# Editing a minibinder against a DNA ligase D phosphoesterase domain

The target is a DNA ligase D 3'-phosphoesterase domain-containing protein from a Candidatus Aenigmatarchaeota archaeon.

Target sequence: MPEKKKIFVVHDHRSKQHHFDFRLQWKGSLKSWAIPKKIDPKNLTSRKLAIPTENHPLSYASFQGTIQEGYGKGTVKIWDSGEWEPISLKENKWVFTLKGKRLKGTFVLVRFPAGWLFFKKKS

Starting binder: MSRVRKYFKENSEEILRIAKEKGPEEGARFAAENVPSGYKAKVKKLGDYWVVAVQDKDGEIADVLLIGKNKTFLLDKEDYIDVAEYVLQ

Every structure and outcome here is predicted, and none has been measured.

Trial 1. With L66N, F73M and E85L included, the binder is predicted to fall far short of the starting design. Binder strand residues L66 and F73 originally rest on the target's P113, with L66 also reaching F112, while helix residue E85 forms a salt bridge with target K37. The variant has no reliable placement, and no single edit can be blamed.

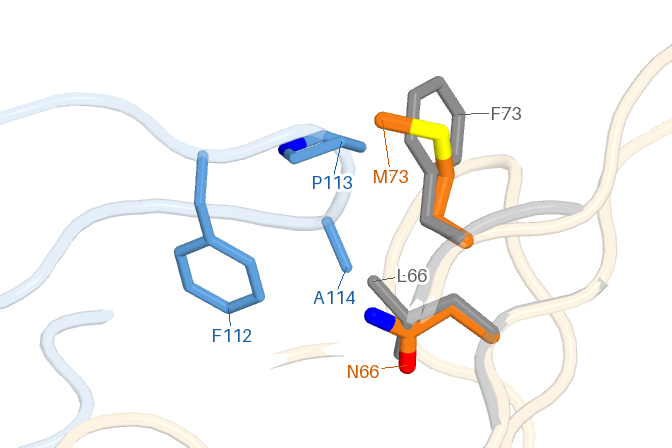
L66N and F73M near F112, P113 and A114, with old side chains gray, new ones orange and target residues blue. Here and below, any dashes link polar atoms that lie close in one sampled model; the discussion ignores those that don't recur across predictions.

Trial 2. Against the best design so far, L46M is predicted to make a much poorer binder. The leucine, on the first strand, lies against the target's L49, I51 and A114. Methionine is also hydrophobic, yet no dependable complex emerges, suggesting that this patch is sensitive to shape.

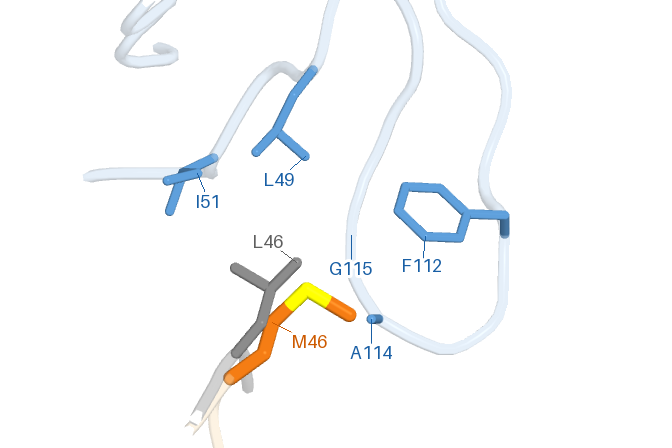
L46M beside target L49, I51 and A114.

Trial 3. It would seem that Q55F, D82N and V83I leave predicted affinity far lower. Binder Q55 has no stable contact to lose, but on the third helix D82 meets target K37 and K48, and V83 meets target F112. Removing a negative charge beside lysines, or enlarging the valine, could explain the uncertain placement.

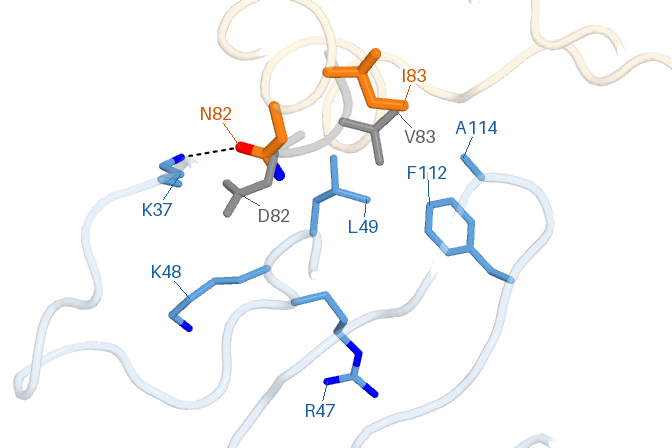
D82N and V83I near target K37, K48 and F112.

Trial 4. The L46F, F73N, E85D variant loses heavily on predicted affinity, and its position cannot be established. It brings a bulky ring to the target's L49 and I51, a polar amide to its P113, and a shorter acid to its K37. Any of these might disturb the fit.

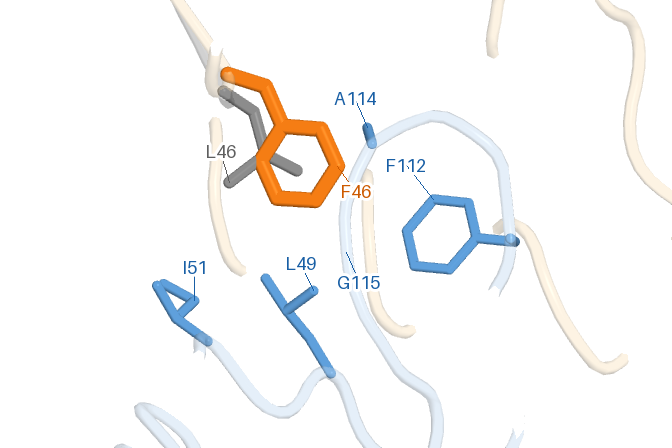
L46F beside target L49, I51 and A114.

Trial 5. With F73Y and L74M included, the binder is expected to outbind the best design so far, and both edits are carried forward. The tyrosine covers target P113 as phenylalanine did, and binder loop position 74 has no lasting contact before or after. The contacts do not explain the gain.

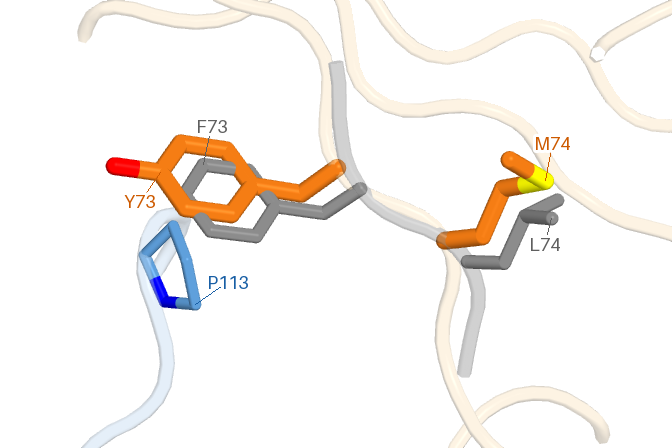
F73Y and L74M with target P113.

Trial 6. L46Q, Y49F and D82S are predicted to make a much poorer binder, with no trustworthy placement. Glutamine puts a polar group on the target's L49 patch, and phenylalanine removes a hydroxyl from the ring lying over target P113 and A114. Serine replaces an aspartate that touches target K37 and K48 and hydrogen-bonds to the L49 backbone. These effects cannot be separated.

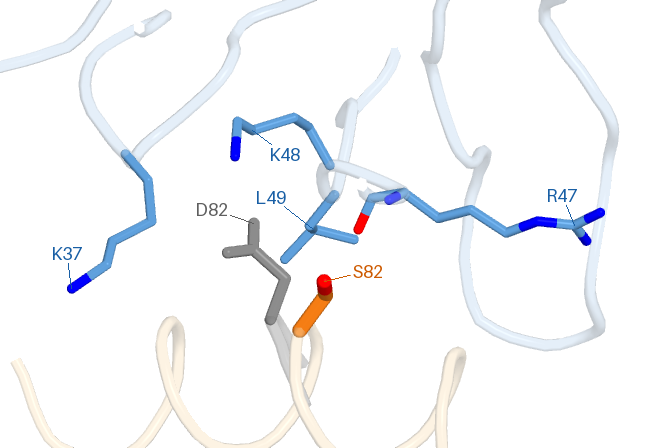
D82S near target K37, K48 and L49.

Trial 7. G47W, E78D and V83L appear to leave predicted affinity far lower. The binder's loop glycine only grazes target A114, its E78 pairs with target R47, and its V83 leans on target F112. Added bulk or a shortened acid may be why no convincing complex forms.

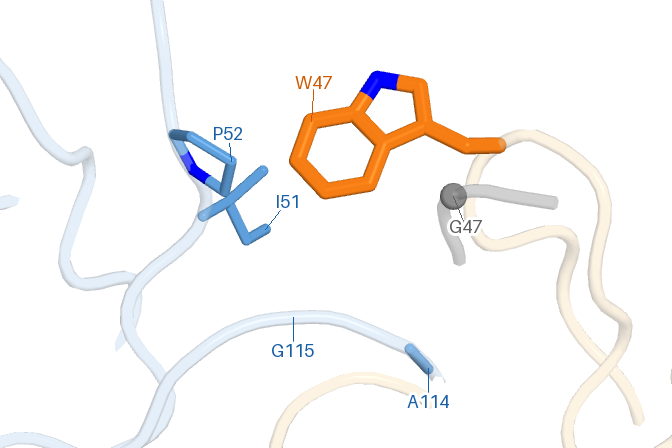
G47W near target I51, P52 and A114.

Trial 8. Against the best design so far, the G47R variant wins on predicted affinity and is kept. Where glycine offered almost nothing, arginine lies along the target's I51 and P52, and binder D82 gains a salt bridge with target K48. These additions seem to outweigh the nearby positive charge of target R111.

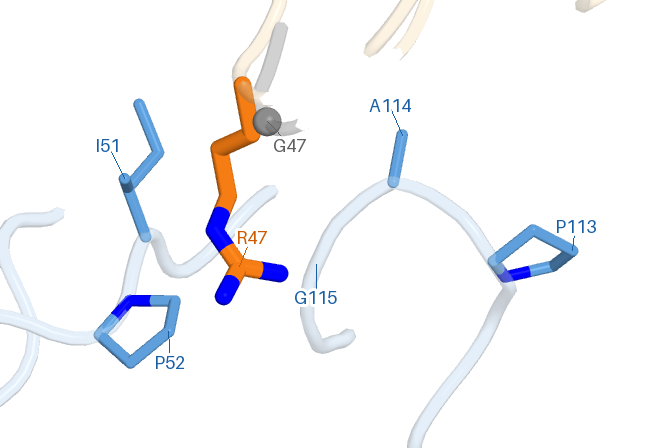
G47R near target I51, P52 and A114.

Trial 9. With R47E and E78D included, the binder is expected to underperform the best design so far by a wide margin. Glutamate might seem suited to nearby target R111, but it replaces the arginine resting on target I51 and P52. Meanwhile, E78D shortens the acid paired with target R47. The placement becomes unreliable, and either edit could be responsible.

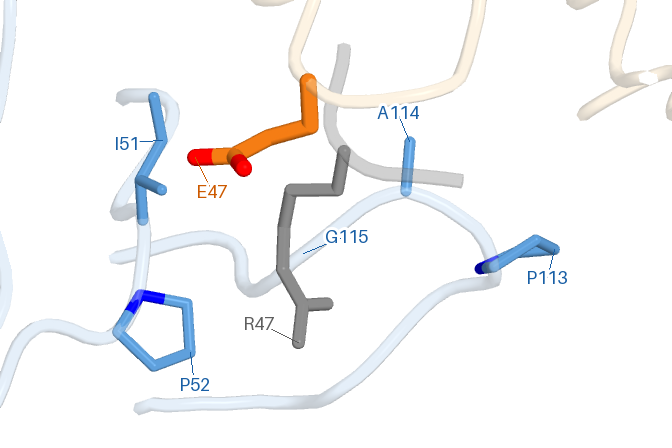
R47E near target I51, P52 and A114.

Trial 10. E85M is predicted to make a much poorer binder, again without a settled position. The glutamate lies against target K37 and forms a salt bridge that neutral methionine cannot make. In this binding arrangement, that pairing probably helps hold the third helix in place.

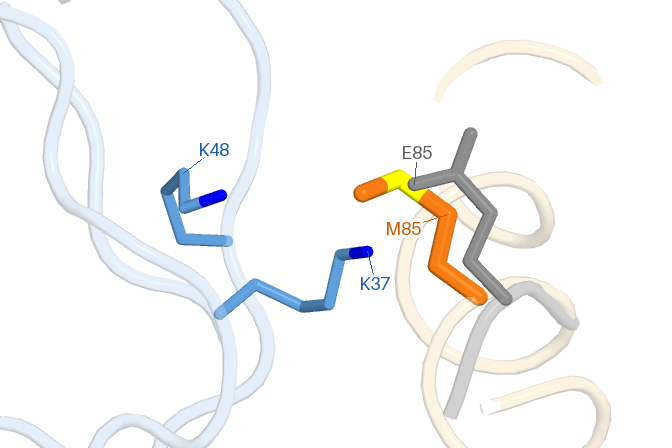
E85M near target K37 and K48.

Trial 11. It would seem that L46V, L66V and D79T leave predicted affinity higher, and all are carried forward. The binder shifts on the target. Its V46 keeps target L49 and A114 but leaves I51, and its V66 keeps target P113 but leaves F112. Binder position 79 gives up a salt bridge with target R47 and contact with L117, and now only brushes V110, R111 and F112. The binder's own R47 leaves target P52, reaches L49 and hydrogen-bonds to the A114 backbone. Smaller side chains may permit a better seating, though no edit is tested alone.

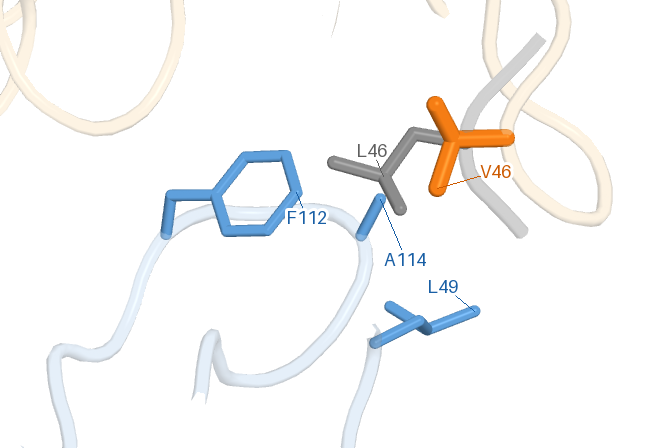
L46V beside target L49, F112 and A114.

Trial 12. The R47H, V66F, Y73L variant loses heavily on predicted affinity. Histidine touches target P52, A114 and G115, without the arginine's backbone hydrogen bond. Binder F66 spreads over target F112 to A114, and L73 still meets target P113. The binder moves, and its D82 loses a salt bridge with target R47. The new contacts apparently fail to compensate.

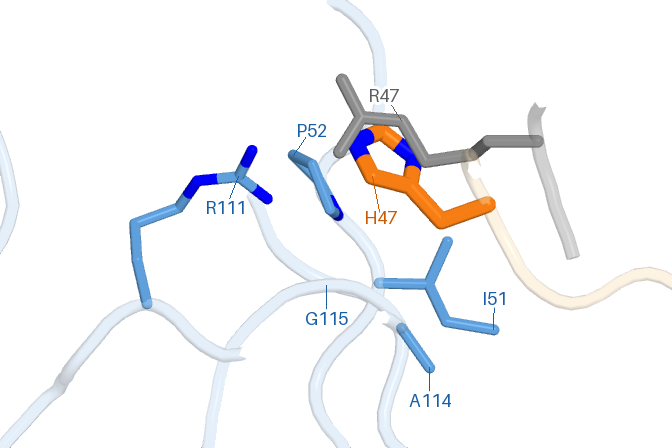
R47H near target P52, A114 and G115.

Trial 13. With Y86H included, the binder is expected to fall far behind the best design so far. The tyrosine, on the third helix, lies against the target's R47, K48 and L117. Histidine's smaller, more polar ring probably covers this surface poorly, and no reliable placement remains.

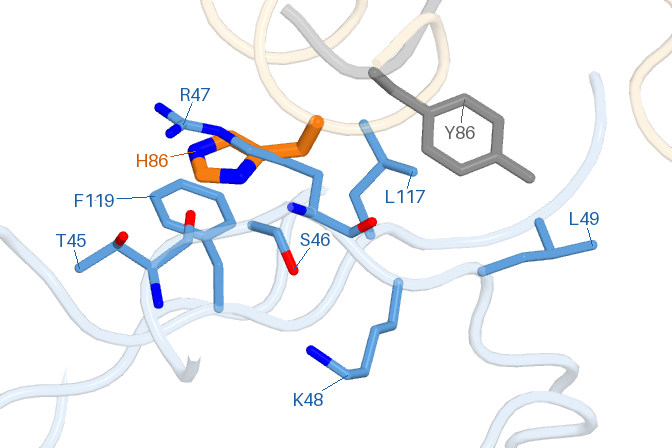
Y86H near target R47, K48 and L117.

Trial 14. Y86W and Q89N are predicted to make a poorer binder. Tryptophan keeps target R47 and L117 and exchanges K48 for L49. The binder's terminal glutamine touches target S46 and R47 and hydrogen-bonds to the R47 backbone, whereas the shorter asparagine holds none of these contacts. That loss may contribute, despite a new salt bridge from binder E85 to target R47.

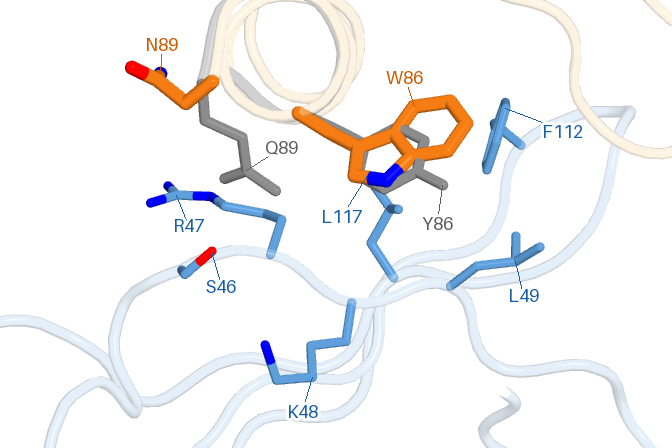
Y86W and Q89N near target S46, R47, K48 and L117.

Trial 15. Y49V, Y73E and E85K seem to leave predicted affinity about where it was, and are not kept. Valine loses target P113 and scarcely reaches A114, while glutamate still meets P113. Lysine stays against target R47 despite their like charges. Binder position 85 no longer pairs with target K37 in the shifted arrangement, which may explain why its acid now appears dispensable.

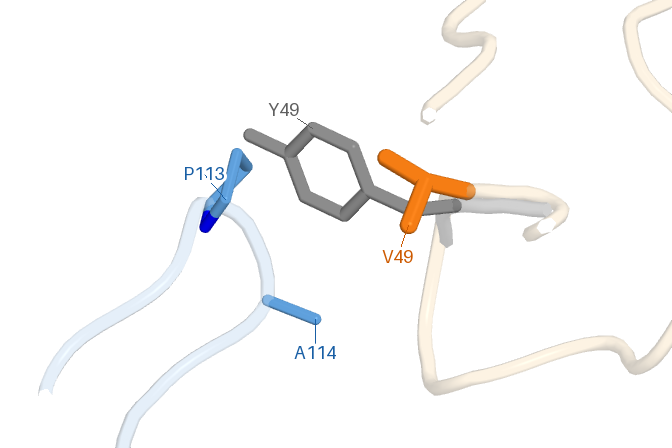
Y49V beside target P113 and A114.

Trial 16. The Q89W variant loses on predicted affinity. Tryptophan makes no lasting contact, so the packing on target S46 and R47 and the backbone hydrogen bond disappear. As with asparagine, the result suggests that this loop suits glutamine's combination of reach and polarity.

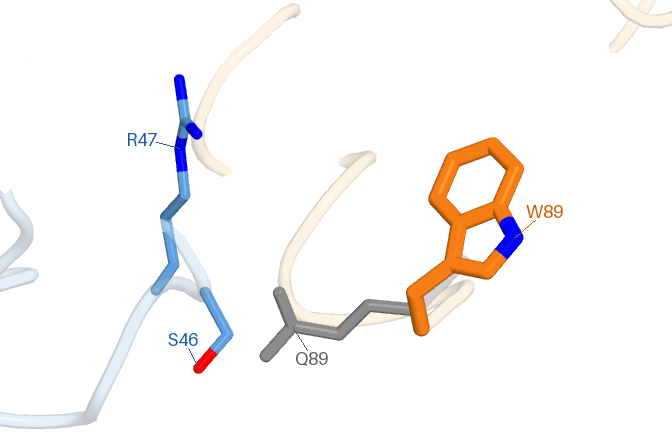
Q89W near target S46 and R47.

Trial 17. With R47I and L75F included, the binder is expected to perform far below the best design so far. Isoleucine retains target L49 and I51 but loses the hydrogen bond to the A114 backbone. Binder loop residue F75 adds target F112 to leucine's contact with P113. The missing bond is a plausible cause, although the larger ring may also matter.

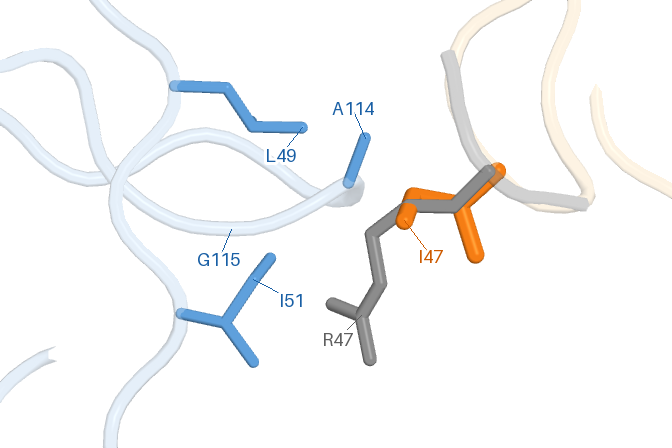
R47I near target L49, I51 and A114.

Trial 18. V66Q is predicted to make a poorer binder. Glutamine keeps target P113 and adds A114, but binder Y49 loses its own contact with P113. A longer, polar side chain seems to disturb the packing around this proline.

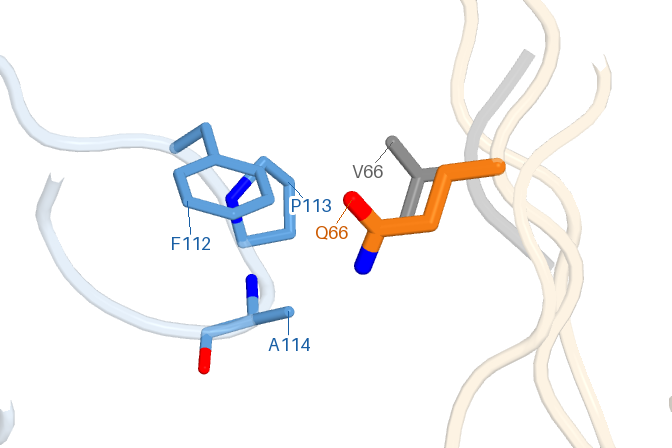
V66Q beside target F112, P113 and A114.

The best design overall comes from trial 11. It carries L46V, G47R, L66V, F73Y, L74M and D79T, has a confidently modelled interface, and is predicted to bind far better than the start.

Final binder: MSRVRKYFKENSEEILRIAKEKGPEEGARFAAENVPSGYKAKVKKVRDYWVVAVQDKDGEIADVLVIGKNKTYMLDKETYIDVAEYVLQ

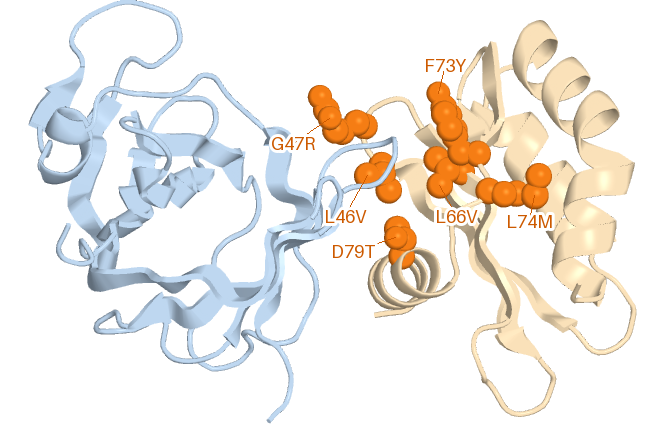
The final complex, with the target pale blue, the binder pale orange and side chains changed from the start as orange spheres.

The predictions favor a binder that surrounds the target's F112–A114 loop with nonpolar surface, using Y49, V66, Y73, L75 and V83, although positions 49 and 73 show some tolerance. Compact valines suit binder positions 46 and 66, where methionine and glutamine respectively fare worse than the residues they replace. Binder position 47 favors arginine, which lies on target L49 and I51 while hydrogen-bonding to the A114 backbone.

Along the binder's third helix, the modelled interface pairs acids with target bases: E78 with target K93, and D82 with target R47. Binder position 86 favors tyrosine against target R47, K48 and L117, and position 89 favors glutamine reaching the target's R47 backbone. The predictions argue against histidine at 86, tryptophan at 89, and trading either backbone hydrogen bond for hydrophobic bulk.